Interviewer: How does a nanobody grip a helical surface where greasy side chains lie among charged and polar ones? Our target is a tetratricopeptide repeat protein from Zoogloea sp.

Target: LSLSLDNLGQVAWARGALDEAETAYRESLDLRRQLAASGPDLPGAQDDLGYSLILLGLVEALRGELGLLREAETVLGALVRRFPDNPGYRAHWEQSKAALSAANDGPPAAGTSPA

Starting nanobody: QVQLVESGGGLVQAGGSLRLSCAASGRTFILFAMGWFRQAQGKEREFVATIDLVSGTPYYTNSVKGRFTISRDDATNTVYLQMNSLKPEDTAIYYCAAGHPGRYGGYFRAENYNYWGQGTQVTVSS

Modelled complex:
């Protein structure tokens, strides 16, 4: 179900329908949070959660809100520390960091650099 | 809020070369992939090449592997498609595309790209 919601969100975003994309991504994120809560030791569930946070986080970042991208970086960073040789987890973590770095370079009070 | 500008199309003889470029401007921090799709007259738009903007990893459709090379210039938010050994079947309108690809390697799917250029014609004569 959440993979289908991610696909619907991507289609909506490609059409410029950001409100529809946000709705689909938020529903997907809610499901991913439930799955992660039911299996807190499952790294796949944490990776799924982190990626859902990136998707919705990018929509919210266009609106000036970085909270979900910061949460994604925290979740995925912890996952990478547990599994440092997993290239999929690292790719998602790097995506969250790249998004935060680019958005923070805009505001003068952002503070932390990505390096 | 992202705008894409393509250039480099034109007419070329079979076996020749062209270089396409696509510059992104605006709120580019949301972009995770950039590349090209093409549409020949009477056909569906098809994937050509894309590059992951975080990792630098390129992806190609099979019919262009070994002939086309995608690359990027991070300083200018520009990607290039070097097209060598061109064939008449490469004739199409080439569209720059940018956005966030799907989680499971959706680089090949046009619907995963949020932003599109206006297209540039590539015509390969025999």
């Amino acid at each position: 179900l959440s993979l289908s919601l991610d696909n619907l969100g991507q289609v909506a975003w490609a059409r410029g329908a950001l409100d529809e994309a946000e709705t689909a991504y938020r529903e997907s994120l809610d499901l991913r949070r439930q799955l992660a809560a039911s299996g807190p030791d499952l790294p796949g569930a944490q990776d799924d959660l982190g990626y859902s946070l990136i998707l919705l986080g990018l929509v919210e970042a266009l609106r000036g809100e970085l909270g979900l991208l910061r949460e994604a970086e925290t979740v995925l960073g912890a996952l990478v520390r547990r599994f440092p040789d997993n290239p999929g987890y690292r790719a998602h973590w790097e995506q969250s960091k790249a998004a935060l770095s680019a958005a923070n370079d805009g505001p003068p009070a952002a503070g932390t650099s990505p390096a | 809020q992202v705008q894409l500008v393509e250039s480099g199309g034109g007419l070329v003889q079979a076996g020749g070369s062209l270089r396409l470029s696509c510059a992104a401007s605006g709120r580019t921090f949301i972009l995770f992939a950039m590349g090209w799709f093409r549409q020949a007259q009477g056909k569906e738009r098809e994937f050509v090449a894309t590059i992951d903007l975080v990792s630098g990893t390129p992806y190609y459709t099979n019919s262009v592997k070994g002939r086309f090379t995608i690359s990027r210039d991070d300083a200018t938010n520009t990607v290039y498609l070097q097209m060598n050994s061109l064939k008449p079947e490469d004739t199409a309108i080439y569209y720059c595309a940018a956005g966030h690809p799907g989680r499971y390697g959706g680089y090949f799917r046009a619907e995963n790209y949020n932003y599109w250029g206006q297209g540039t014609q590539v015509t390969v004569s025999s």

Designer: Its loops must cover the greasy parts without stranding polar groups away from water. The structures and binding outcomes here all come from computation, not measurement. Numbering is sequential along each chain, and the starting nanobody has no reliable pose.

Interviewer: Take F32->S + Y113->D + N114->W, in the binder's CDR1 and CDR3 loops. Should it bind worse than the start?

Designer: Yes, it is predicted to be worse. Neither version settles on the target, so contacts offer no explanation.

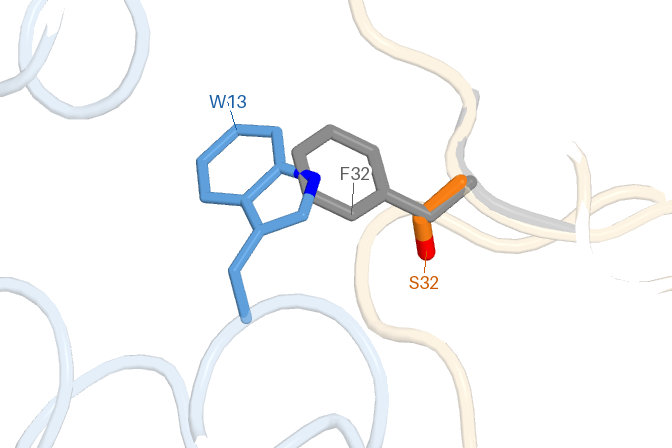
F32->S near target W13, with the old side chain gray, the new one orange and the target blue. Dashes in these pictures mark polar contacts in a single prediction; some don't hold up in repeat predictions, and the text doesn't count them.

Interviewer: Is F32->L alone worse?

Designer: Yes, it is modelled as worse, still with no clear pose. Leucine keeps the hydrophobicity, so the ring's size or flatness may matter.

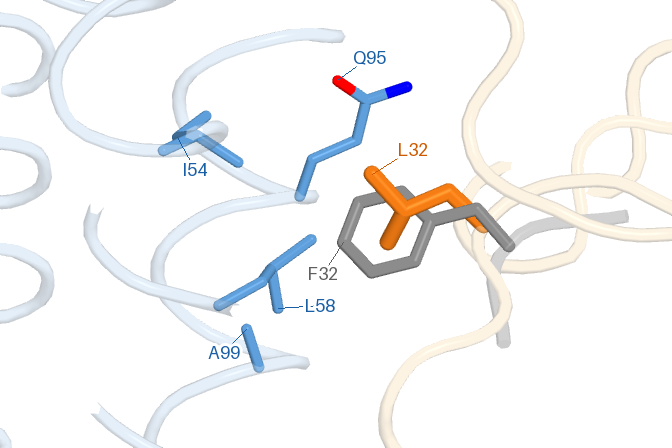
F32->L with target I54, L58, Q95 and A99.

Interviewer: Does the polar swap F32->Q represent an improvement?

Designer: No, a predicted regression, and the pose stays uncertain. That also fits a preference for the ring. The start remains our working design.

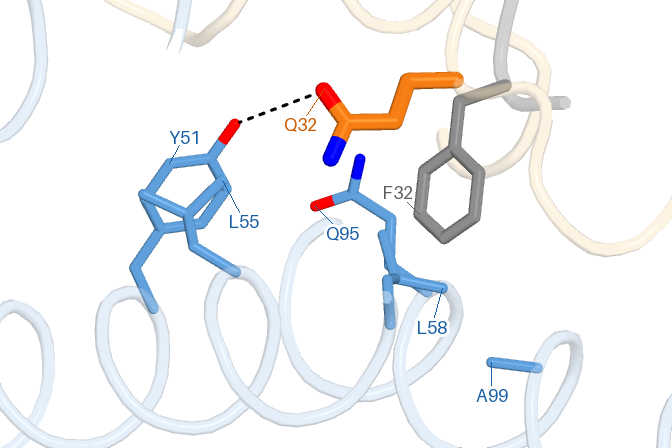
F32->Q with target Y51, L55, L58, Q95 and A99.

Interviewer: Where does E111->L stand? It replaces a CDR3 glutamate whose contacts are unknown.

Designer: Ahead in predicted binding, so it becomes the working design. A credible pose appears, with L111 just grazing target Q10. So slight a contact explains little; removing the charge may be what helps.

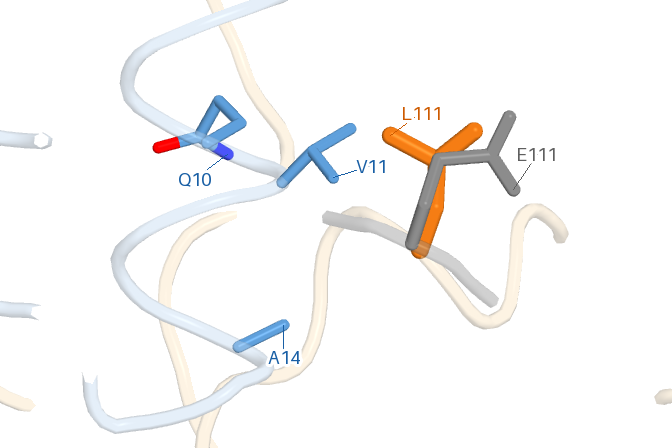
E111->L with target Q10, V11 and A14.

Interviewer: Would T28->H + Y115->I be a step backward? T28 in CDR1 has no steady partner, while Y115 in CDR3 hydrogen-bonds to target W13.

Designer: Yes, predicted binding worsens sharply, and the pose is lost. Isoleucine's side chain cannot make that bond, though either swap could be responsible.

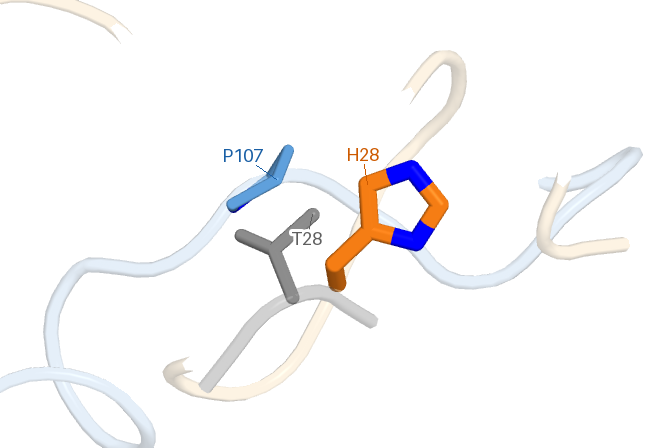
T28->H near target P107.

Interviewer: Should T28->D + F32->S + H100->K bind worse? T28 is unengaged, F32 rests against target I54, L58, Q95 and A99, and CDR3's H100 hydrogen-bonds to target Q10.

Designer: Yes, it is expected to be far worse, with no dependable pose. Serine probably leaves the hydrophobic patch uncovered, but two new charges complicate the reading.

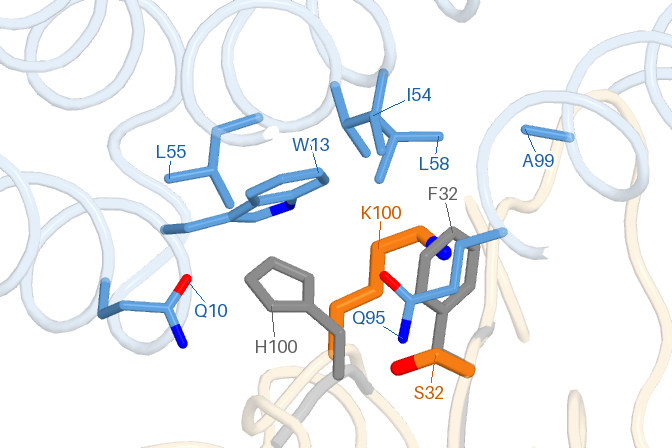
H100->K and F32->S with target Q10, W13, I54, L58 and Q95.

Interviewer: Is F29->T + R103->F worse? F29 in CDR1 covers target A61, L62, A102 and A103. R103 in CDR3 forms salt bridges with target D47 and D48 and leans on Y51, close to the target's positive R32.

Designer: Yes, much worse in the prediction, and no pose holds. Phenylalanine cannot pair with those acids, and threonine offers less nonpolar surface than a ring. Both may contribute.

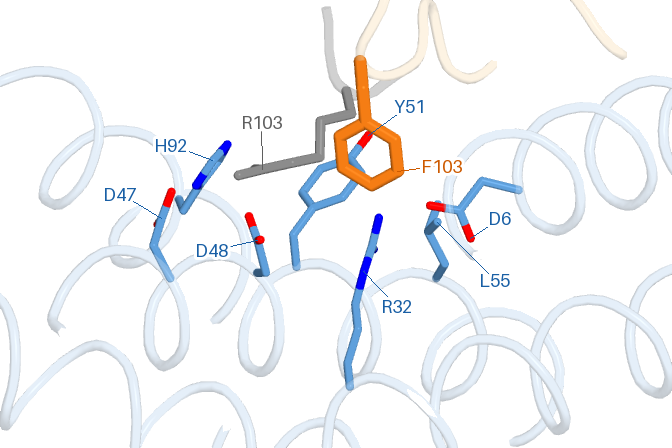
R103->F with target R32, D47, D48 and Y51.

Interviewer: Does F29->I alone improve on the ring at that alanine-rich patch?

Designer: No, it is a computed regression, with uncertain placement. Isoleucine is hydrophobic too, but branches next to the backbone, which may suit this loop or patch poorly.

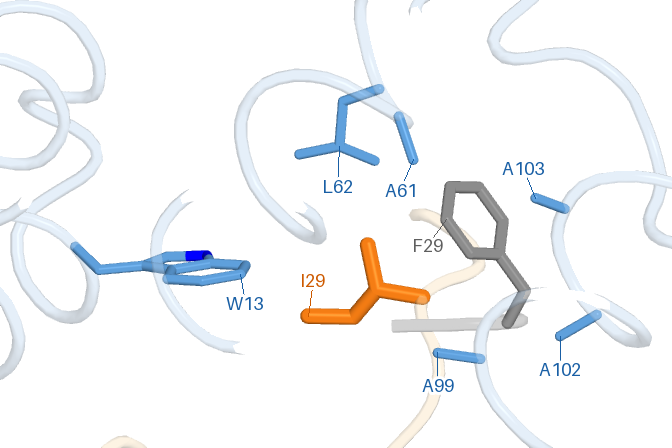
F29->I with target A61, L62, A102 and A103.

Interviewer: Where does T28->N + L111->R stand? T28 has no lasting contact, and L111 only brushes target Q10.

Designer: Far behind the working design, by prediction, and without a settled pose. Those sparse contacts don't explain it. Position 111 may dislike either charge, but the arginine isn't tested alone.

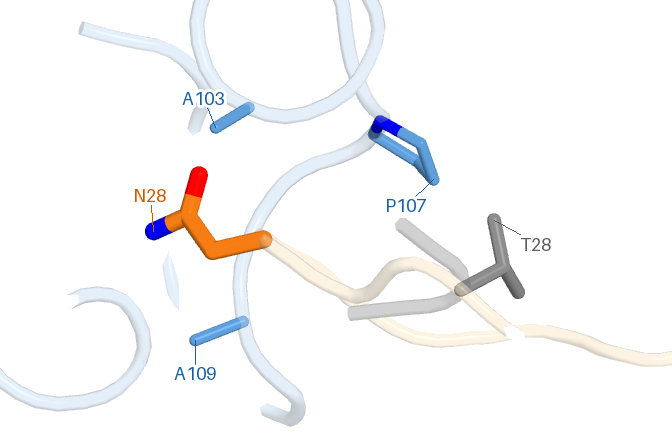
T28->N with target A103, P107 and A109.

Interviewer: Would F32->S + Y115->W set us back? F32 covers the patch around target I54 and L58, and Y115 bonds to target W13.

Designer: Yes, modelled binding falls steeply, and the pose becomes unreliable. Losing F32's ring is a plausible cause, as is trading tyrosine's hydroxyl for extra bulk.

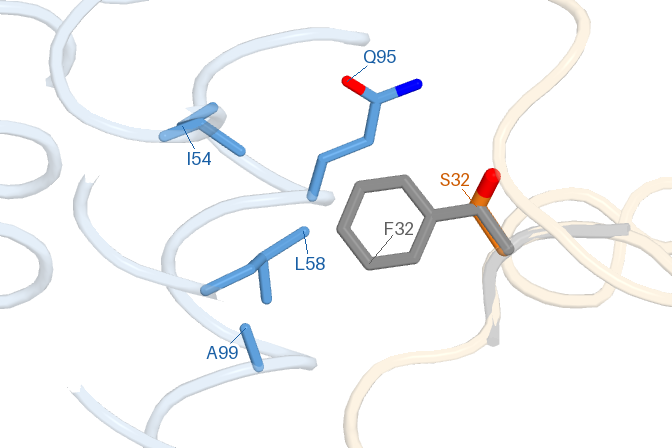
F32->S with target I54, L58, Q95 and A99.

Interviewer: Should F29->L + N112->Q + Y113->L bind worse? F29 sits on the alanine-rich patch, while N112 and Y113 skim target Q10 and A14, respectively.

Designer: Yes, it is predicted to be far worse, with no trustworthy pose. Leucine may fit the ring's place badly, or the CDR3 swaps may disturb their own loop.

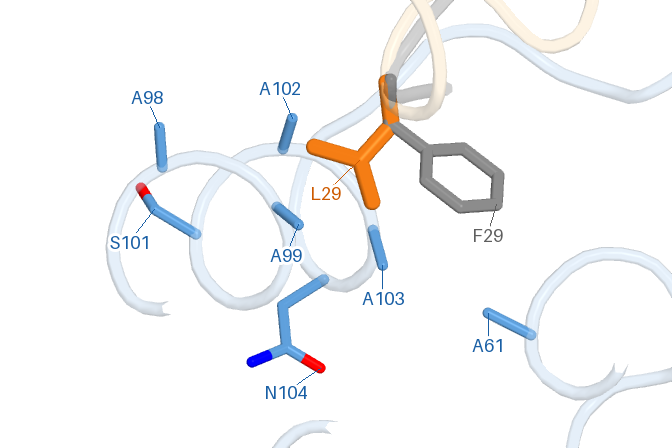
F29->L with target A61, A99, A102 and A103.

Interviewer: Is G26->L + F29->Y + Y115->F worse? G26 in CDR1 has no steady contact, F29 has its nonpolar patch, and Y115 its bond to target W13.

Designer: Yes, it is computed as worse, and its placement is unclear. Both rings survive, but one gains a hydroxyl near nonpolar surface and the other loses its own. Leucine could also restrict the loop.

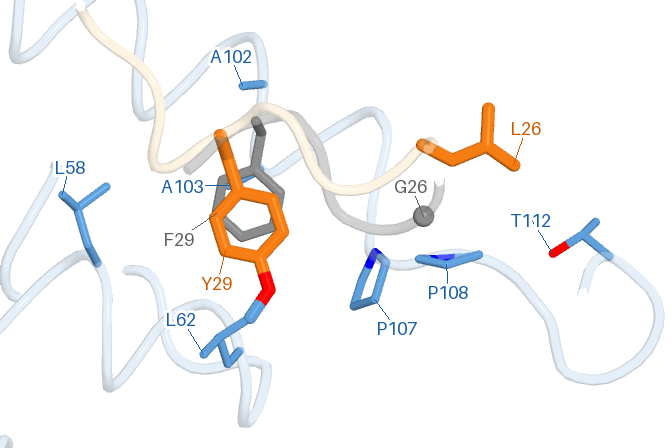
F29->Y and G26->L with target L58, L62, A102, A103 and P107.

Interviewer: Is R27->E + P101->N + L111->V an improvement? R27 in CDR1 hydrogen-bonds to the backbone of target A61 and L62 and lies against L62. P101 in CDR3 has no regular partner, and L111 grazes target Q10.

Designer: Yes, a predicted improvement, and all three swaps carry forward. N101 lies against target Q10 and Y51 and hydrogen-bonds to both. E27 keeps only the packing against target L62, and V111 brushes target N7 and Q10.

Nearby, binder H100 trades its Q10 bond for contact with target W13 and L58, and binder G102's backbone bonds to target Q95. An amide that both donates and accepts hydrogen bonds plausibly suits this polar spot, but no swap can take sole credit.

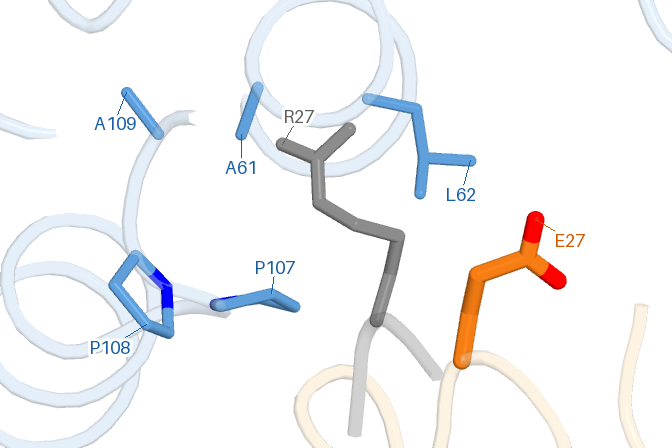
R27->E with target A61, L62 and P107.

Interviewer: Where does F29->M + N101->S + N114->R stand? F29 touches target A61, L62 and A102, N101 links target Q10 and Y51, and N114 rests on that same Q10.

Designer: Far behind the new working design in predicted binding, with no clear pose. Serine may be too short to make that link, although flexible methionine or the added charge could also hurt.

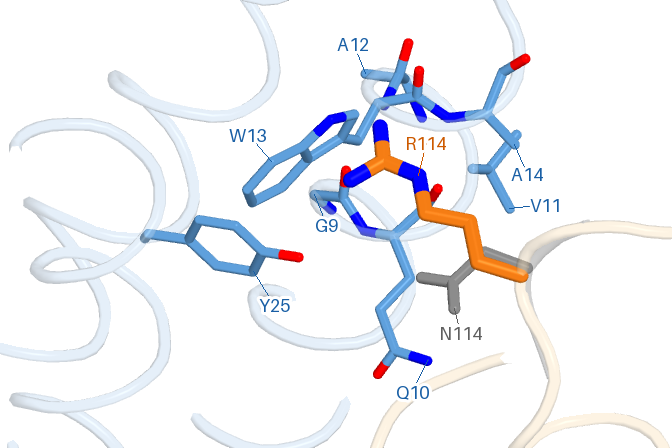
N114->R with target Q10, W13 and A14.

Interviewer: Would F29->I be a step backward in this background, where the ring meets target A61, L62 and A102?

Designer: Yes, expected binding worsens greatly, and the pose is lost. Isoleucine again seems a poor shape for this position.

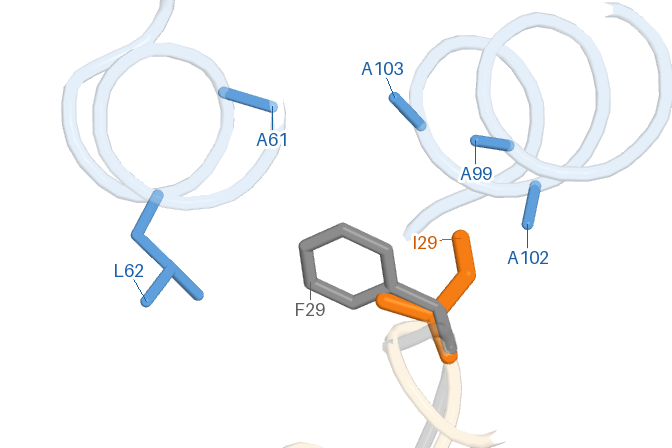
F29->I with target A61, L62, A99, A102 and A103.

Interviewer: Should E27->G + F29->G bind worse? E27 lies against target L62, and F29 against target A61, L62 and A102.

Designer: No, it is predicted to bind far better, and both swaps stay. The pose shifts, leaving G27 without a steady contact and G29 just brushing target W13. Binder T28 now hydrogen-bonds to target G16's backbone, F32 reaches target L55, and CDR2's D52 bonds to target Q95. In exchange, V54 leaves target E94 and A98, and H100 leaves target L58.

Glycine permits backbone shapes that other residues resist, so the pair may let CDR1 settle differently. The ring apparently served the earlier pose, and its other replacements perhaps neither matched it nor freed the loop. Neither glycine is tested alone.

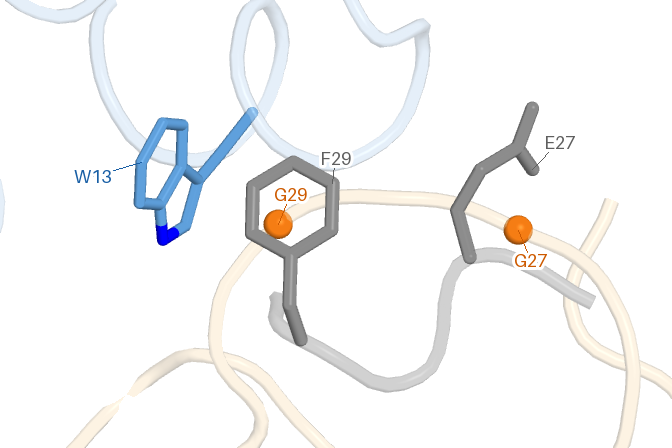
F29->G and E27->G near target W13.

Interviewer: Which design comes out best overall?

Designer: That one, with a confidently modelled interface and far better predicted binding than the start. Its net change is R27->G + F29->G + P101->N + E111->V.

Final nanobody: QVQLVESGGGLVQAGGSLRLSCAASGGTGILFAMGWFRQAQGKEREFVATIDLVSGTPYYTNSVKGRFTISRDDATNTVYLQMNSLKPEDTAIYYCAAGHNGRYGGYFRAVNYNYWGQGTQVTVSS

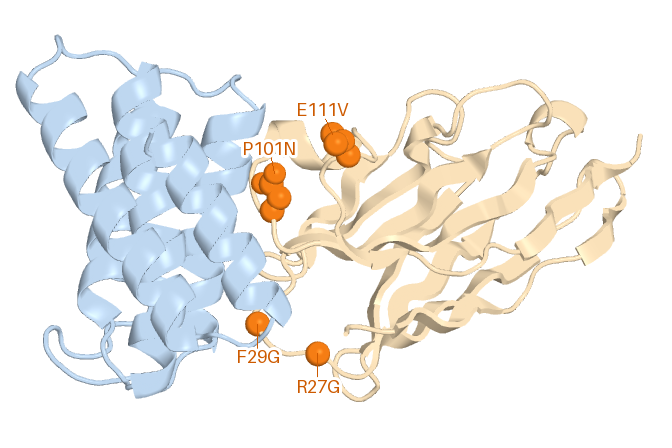
The final complex, with the target pale blue, the binder pale orange and side chains that differ from the start as orange spheres.

Interviewer: So what does this target want from a binder?

Designer: The predictions favor a hydrophobic center with polar contacts around it. Binder F32 puts a ring against target I54, L55 and L58, aliphatic I30 covers target W13 and L58, and H100's ring meets target Q10, W13 and A14. Positive R103 pairs with target D48 and leans on target Y51, while aromatic Y104 covers target P87, G88 and A91. Target Q95 hydrogen-bonds with binder D52, Y107 and the G102 backbone. Of these positions, only 32 is probed by single swaps.

They also favor glycines together at binder 27 and 29, and an uncharged aliphatic residue at 111. Asparagine at 101 belongs to a favorable combination, though its hydrogen bonds are not among the final contacts.

They disfavor replacing F32, or putting another bulky side chain at 29. Swaps at H100, R103 and Y115 also fare poorly, but always alongside others, so that warning is less certain.